The target is the hydrogenase maturation factor HypA from Actinomycetota.

Target sequence: MHELAIADAIVQVASRHAAGRRVVAIDVRVGHLRQVVKDSLLFSFELTAQGTALEGARLNLEAVPAAGTCRVCDAYGPLGGFPLSCARCGALNVEVLEGQELEVEAVEVETDEVEVEGQLARSGGST

Starting minibinder sequence: GYKFRYREPLNKKDSNEYEIIFFDKDGNVLARMKLYSKDPSDGEKIYKEARKELIKIVKAKKAQQ

All structures and outcomes described here are computed predictions, and none has been measured experimentally.

## Round 1: Phe4→His

Phe4, in the binder's first strand, packs against target Thr111 and hydrogen-bonds to it through the backbone. With histidine installed, the binder is predicted to be far inferior to the starting design, which remains the baseline. No reliable bound structure emerges. The smaller, more polar ring may supply too little hydrophobic packing to secure the strand.

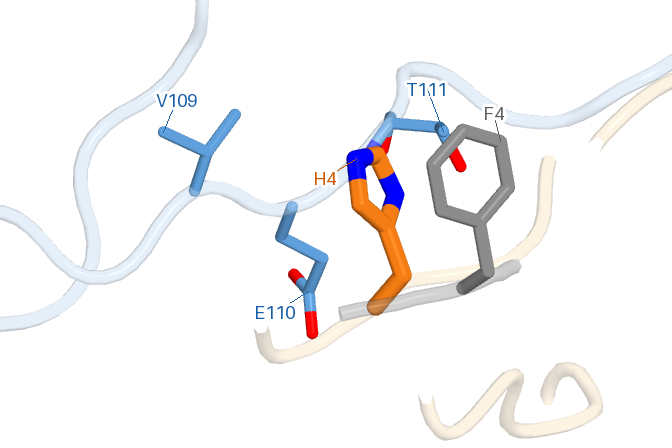
Phe4→His overlaid on the baseline pose near target Val109, Glu110 and Thr111, with the old side chain gray, the new one orange and target residues blue. Here and below, any dashes link polar atoms that lie close in one sampled model; a bond that most other predictions lack is treated as absent in the text.

## Round 2: Leu10→Phe

The binder's loop residue Leu10 lies against target His17, Val104, Glu105 and Ala106, pairing its backbone with Glu105. The phenylalanine variant is predicted to bind about as strongly as the baseline and is not adopted. It preserves these contacts and also reaches target Val13 and Val107, suggesting that this largely nonpolar patch accepts extra bulk without rewarding it.

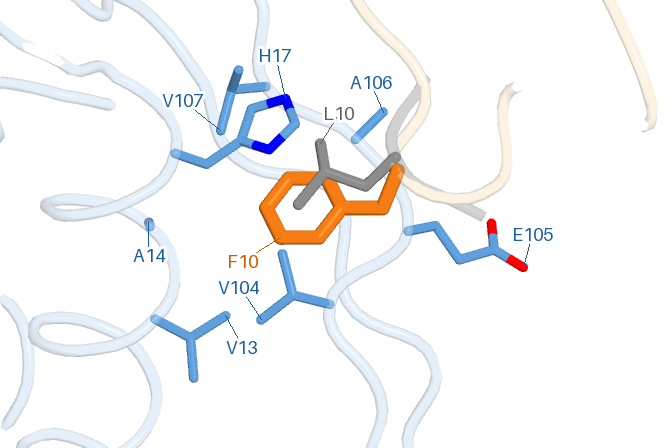
Leu10→Phe among target Val13, His17 and Val104 through Val107.

## Round 3: Phe4→Lys

Lysine replaces the binder's aromatic ring beside target Thr111. This shifts predicted binding sharply for the worse, and the complex can no longer be modelled with confidence. As with histidine, the likely problem is a polar group at a site suited to nonpolar packing.

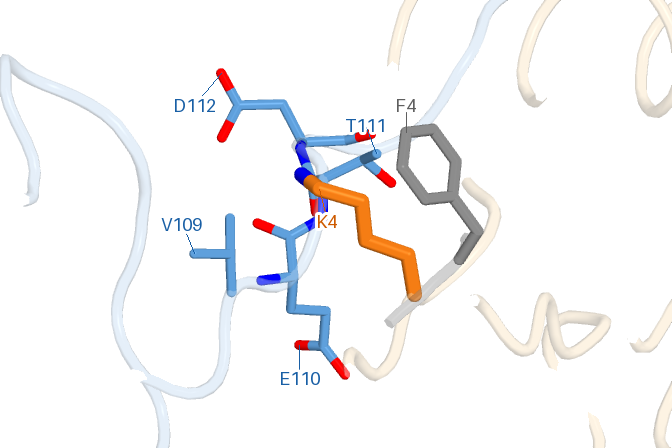
Phe4→Lys overlaid on the baseline pose beside target Val109 through Asp112.

## Round 4: Arg5→Lys and Glu8→Arg

In the binder's first strand, Arg5 touches target Val24 and Glu108 and forms a salt bridge with Glu110. Glu8 bridges to target Arg21 and pairs its backbone with Val107. With both substitutions, the binder is expected to be much poorer, and its placement is uncertain. Arg8 could repel target Arg21, while the shorter lysine might engage the glutamates less well; the two effects cannot be separated.

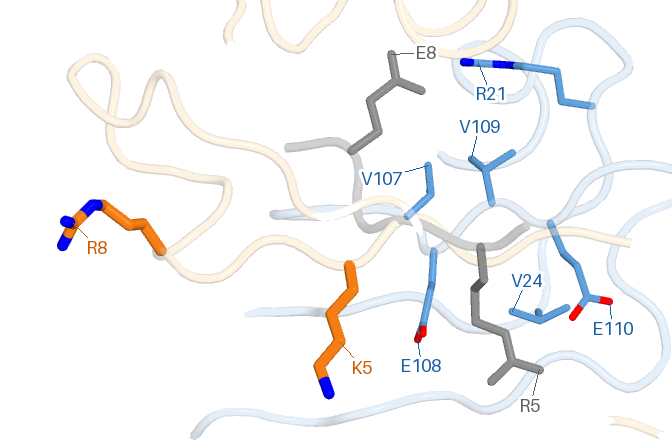
Arg5→Lys and Glu8→Arg overlaid on the baseline pose near target Arg21, Val24 and Val107 through Glu110.

## Round 5: Glu8→Gln

Glutamine keeps the shape of binder Glu8 but removes the charge that pairs with target Arg21. This variant is predicted to bind more strongly and becomes the baseline.

Backbone pairing with target Val107 persists. Target Arg21 loses its bonds to binder residues 6 and 8 but gains a salt bridge with binder Glu44. Binder Lys25 also bridges to target Glu117, and binder Phe4 reaches target Val114. A neutral amide may fit better beside the paired strands, leaving the arginine free for another partner.

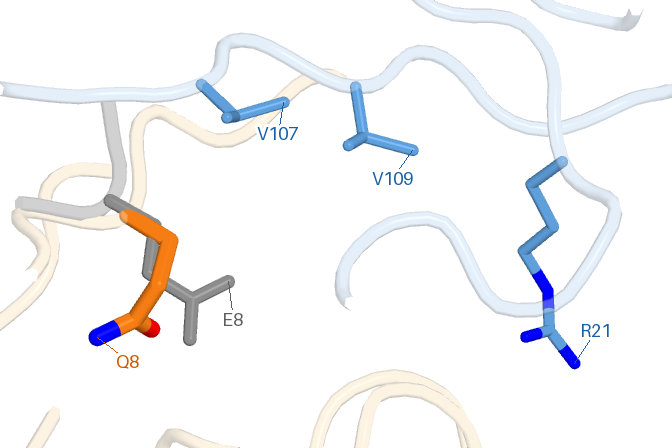
Glu8→Gln with target Arg21, Val107 and Val109.

## Round 6: Arg7→Gln and Lys59→Arg

Binder Arg7 forms a salt bridge with target Asp27 and rests on Ala106, while Lys59, in the binder's helix, contacts target Leu120. Together, the substitutions weaken predicted binding greatly, leaving no dependable docked structure. Losing the charge opposite Asp27 is a plausible cause, although neither change is tested alone.

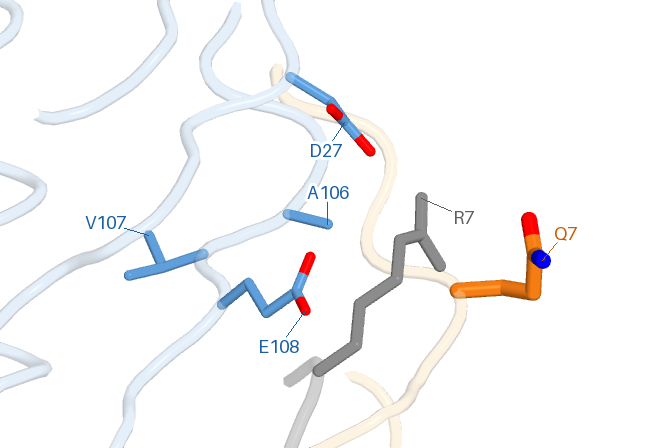
Arg7→Gln overlaid on the baseline pose near target Asp27 and Ala106 through Glu108.

## Round 7: Gly43→Lys and Tyr47→Phe

Both positions lie in the binder's helix: Gly43 grazes target His17, Ala19 and Arg21, and Tyr47 packs against target Arg21 and Thr111. The resulting binder is predicted to be inferior. Lys43 hydrogen-bonds to the target's His17 backbone, but Phe47 makes no persistent contact, and binder Lys62 loses its salt bridge with target Glu117. Either the added bulk or the missing hydroxyl could unsettle the helix's fit.

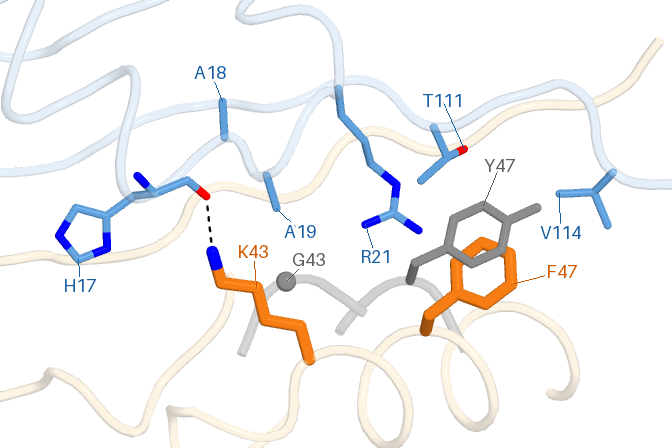
Gly43→Lys and Tyr47→Phe near target His17, Ala19, Arg21 and Thr111.

## Round 8: Phe4→Met and Arg51→Lys

Binder Phe4 now packs against target Thr111 and Val114. The binder's helical Arg51 touches target Val114 and Gln119 and hydrogen-bonds to the Glu115 backbone. This pair is computed to bind more strongly, and both substitutions join Gln8 in the baseline.

Met4 retains phenylalanine's contacts, whereas Lys51 touches only Val114. Binder Gln8 gains packing on target Val107, and both Gln8 and binder Gly43 form hydrogen bonds to the target's His17 backbone. A flexible hydrophobe and a smaller basic residue may let the binder settle closer, but neither can be credited individually.

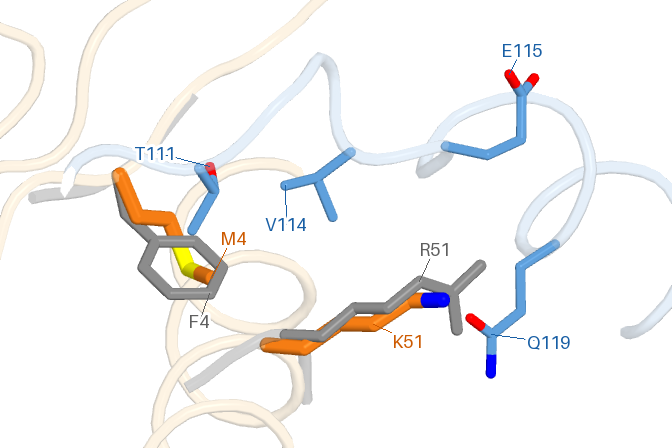
Phe4→Met and Arg51→Lys with target Thr111, Val114, Glu115 and Gln119.

## Round 9: Pro9→Phe

Pro9, at the end of the binder's first strand, only brushes target Glu105 and Ala106. Phenylalanine here shifts predicted binding unfavorably. Although the new ring packs on Ala106, that gain may not repay the loss of proline's backbone restraint just before the loop.

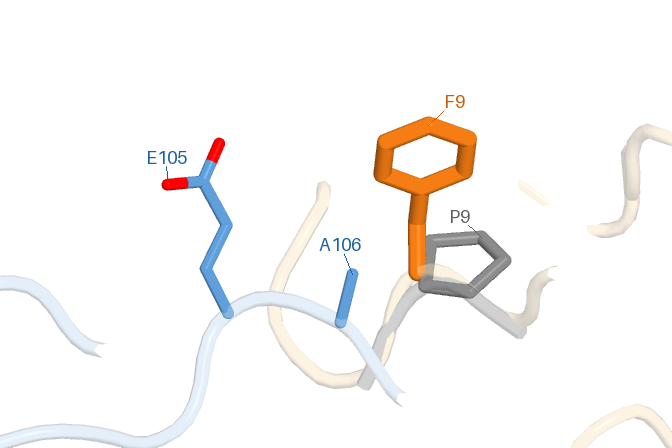
Pro9→Phe beside target Glu105 and Ala106.

## Round 10: Tyr6→Met and Phe23→Arg

Binder Tyr6 pairs its backbone with target Val109 and packs on Val109 and Thr111. Phe23, in the binder's second strand, has no lasting target contact. With these substitutions, the binder is predicted to be far inferior.

Met6 keeps Val109 but loses Thr111, and Arg23 remains off the interface. Binder Met4, Gln8 and Ser41 also lose contacts with target Val114, Val107 and His17, respectively. Reduced aromatic packing, disturbance of the binder's fold by the new charge, or both could be responsible.

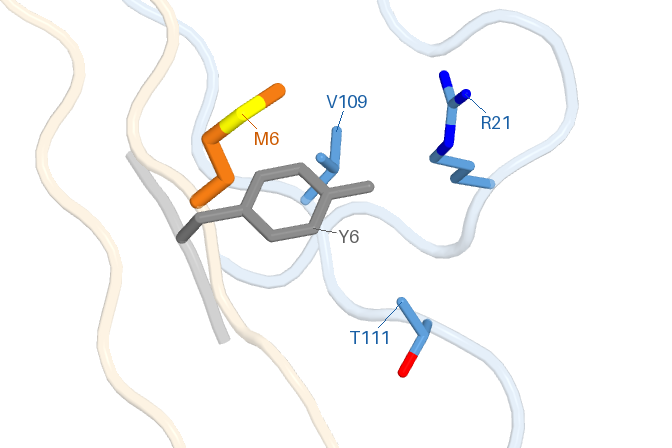
Tyr6→Met with target Arg21, Val109 and Thr111.

## Round 11: Lys62→Leu

Late in the binder's helix, Lys62 forms a salt bridge with target Glu117. The leucine variant is expected to bind more weakly than the baseline. Leu62 merely skims target Leu120, and the backbone bond between binder Gly43 and target His17 disappears. So little nonpolar contact apparently cannot replace the charge pair.

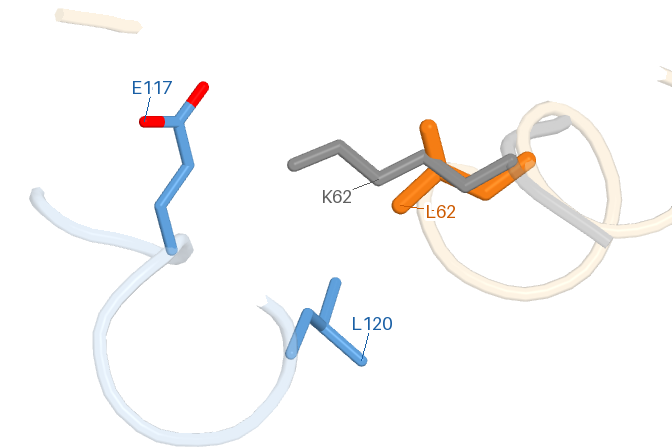
Lys62→Leu near target Glu117 and Leu120.

## Round 12: Gln64→Ala

Gln64, near the binder's C terminus, makes no sustained target contact. Alanine leaves predicted binding roughly where it was and is not carried forward. It too stays clear of the target, which probably explains the tolerance, although binder Arg5 loses a salt bridge with target Glu108.

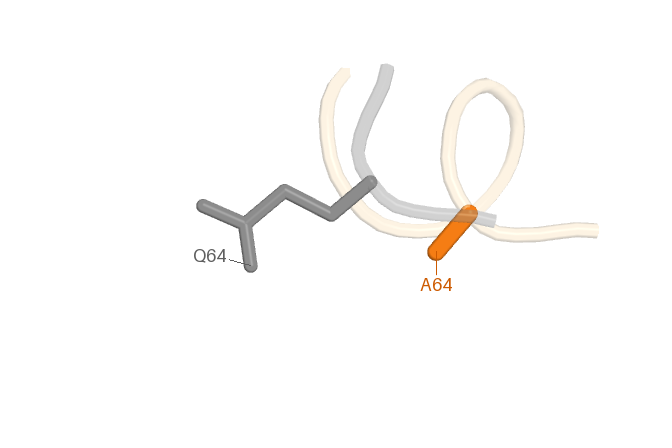
Gln64→Ala, with no target residue close enough to be drawn.

## Round 13: Pro9→Phe and Gln64→Ala

This round combines substitutions at binder Pro9, which lightly touches target Glu105 and Ala106, and at Gln64, away from the interface. The combination is predicted to be an inferior binder. Phe9 again packs on Ala106, while binder Gln8 loses its packing on target Val107. The single variants point to Phe9 as the cause.

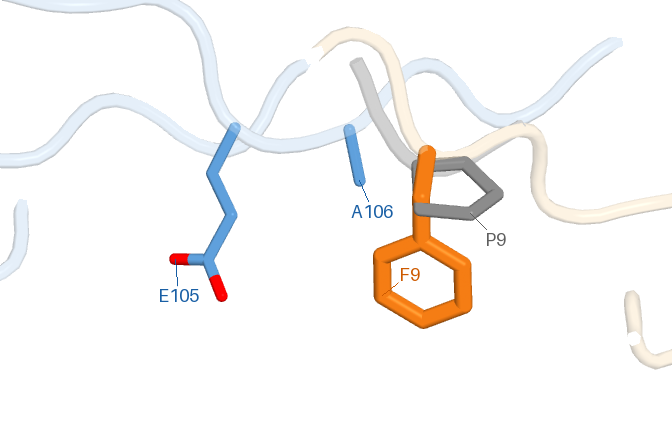
Pro9→Phe in the double variant, beside target Glu105 and Ala106.

## Round 14: Ser41→Lys

Ser41, in a binder loop, hydrogen-bonds through its backbone to target His17. The lysine variant binds more weakly in the prediction. Lys41 keeps that bond and adds packing on His17, and binder Asn11 gains a hydrogen bond to target Glu105. However, binder Gly43 loses its bond to His17, and binder Arg5 and Gln8 also lose contacts, suggesting that the longer side chain displaces neighboring parts of the interface.

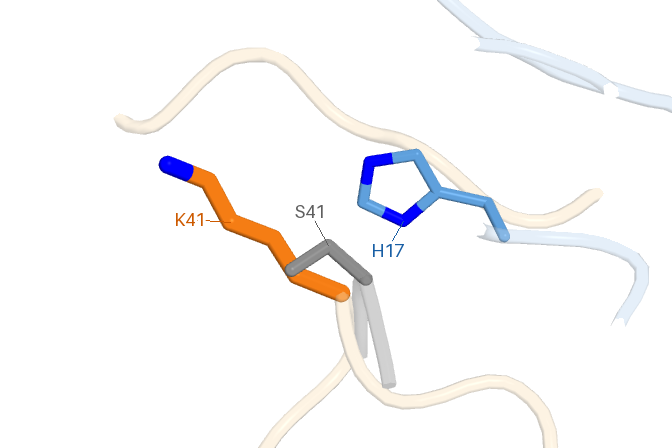
Ser41→Lys beside target His17.

## Round 15: Arg5→Phe and Tyr6→Met

Binder Arg5 forms salt bridges with target Glu108 and Glu110, and Tyr6 covers target Val109 and Thr111. Replacing both reduces predicted binding severely. Phe5 packs on target Val24 and Glu110 but cannot form salt bridges, and Met6 again loses Thr111. Binder Met4, Gln8 and Ser41 shed the same contacts as in round 10. This recurrence casts suspicion on Met6, although the lost charge may also contribute.

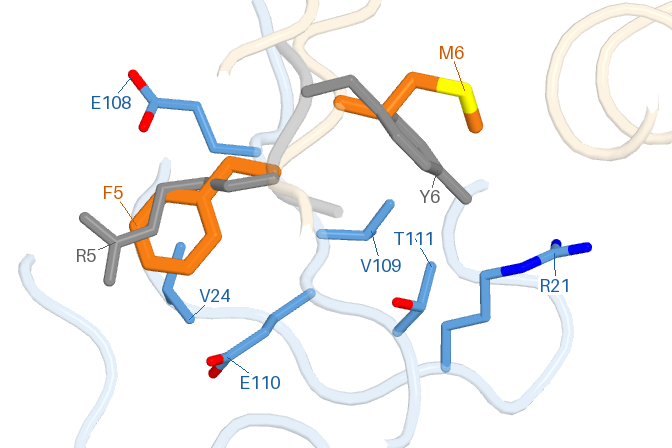
Arg5→Phe and Tyr6→Met with target Arg21, Val24 and Glu108 through Thr111.

## Round 16: Gly1→Leu

The binder's N-terminal Gly1 makes a backbone hydrogen bond to target Glu113. With leucine installed, the binder is predicted to be much poorer. Leu1 trades that bond for packing on target Glu113 and Glu115, and the distant bonds from binder Gln8 and Gly43 to target His17 are lost. A bulky hydrophobe probably suits this acidic loop poorly and may shift the whole strand.

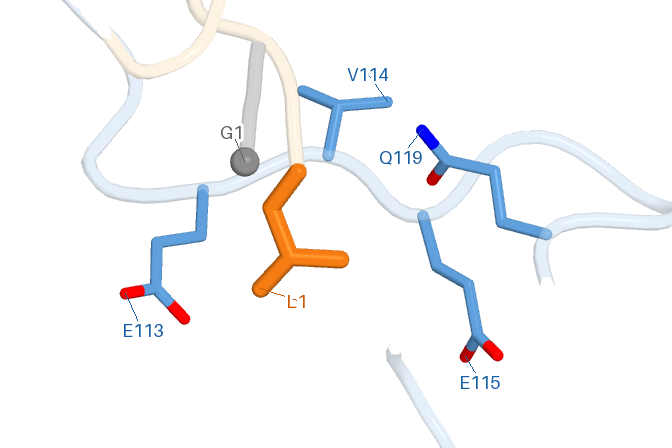
Gly1→Leu near target Glu113, Val114, Glu115 and Gln119.

## Round 17: Tyr47→Asn

Tyr47 extends from the binder's helix to target Arg21 and Thr111. The asparagine variant is computed to bind far more weakly. Asn47 hardly reaches either residue; binder Met4 loses target Val114, and binder Ser41 and Gly43 lose their bonds to target His17. Tyrosine's size probably helps seat the helix, and its hydroxyl may matter too, since Phe47 also lost contact in round 7.

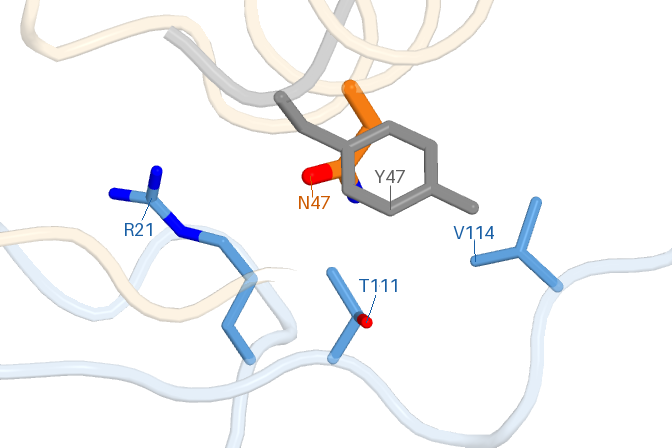
Tyr47→Asn with target Arg21, Thr111 and Val114.

## Round 18: Met4→Arg

Binder Met4 packs against target Thr111 and Val114 and bonds to Thr111 through its backbone. Arginine shifts predicted binding strongly for the worse. The binder adopts a different pose, with Arg4 contacting target His17 and pairing its backbone with Val107. As with histidine and lysine, the original site appears to disfavor a polar side chain.

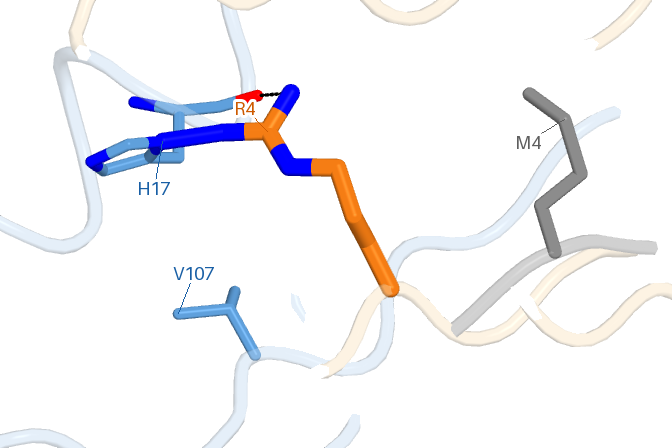
Met4→Arg near target His17 and Val107, with the old binder overlaid on the new pose.

## Final design and target preferences

The best design is the round 8 baseline, carrying Phe4→Met, Glu8→Gln and Arg51→Lys. It is predicted to bind far better than the starting design, with a confidently modelled interface.

Final sequence: GYKMRYRQPLNKKDSNEYEIIFFDKDGNVLARMKLYSKDPSDGEKIYKEAKKELIKIVKAKKAQQ

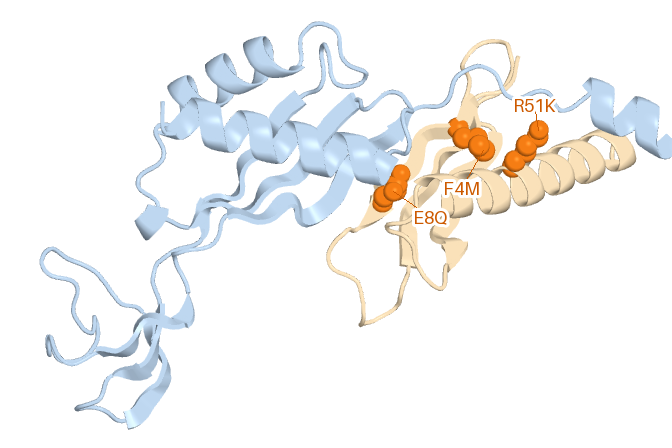
The final complex, with the target pale blue, the binder pale orange and side chains that differ from the start as orange spheres.

The predictions favor an N-terminal binder segment whose even-numbered residues, from 2 to 10, pair their backbones with target Val114, Thr111, Val109, Val107 and Glu105. Binder position 4 calls for a hydrophobe such as methionine or phenylalanine, position 8 for neutral glutamine, and position 10 for leucine or phenylalanine. Tyr6 and the arginines at 5 and 7, which face target Glu108, Glu110 and Asp27, appear worth keeping, although they were changed only in paired substitutions.

In the binder's helix, the models favor Tyr47 against target Arg21 and Thr111, and Lys62 opposite target Glu117. Binder Glu44 also pairs with Arg21, while Lys51, Leu54 and Val58 cover target Val114 and Val116. Small residues at binder positions 41 and, less certainly, 43 suit the approach to target His17.

The predictions argue against polar or basic side chains at binder position 4, added bulk at 1 or 41, phenylalanine in place of Pro9, a small residue at 47 and loss of the charge at 62. Extra local packing brings no predicted benefit when it comes at the expense of the surrounding hydrogen bonds and salt bridges.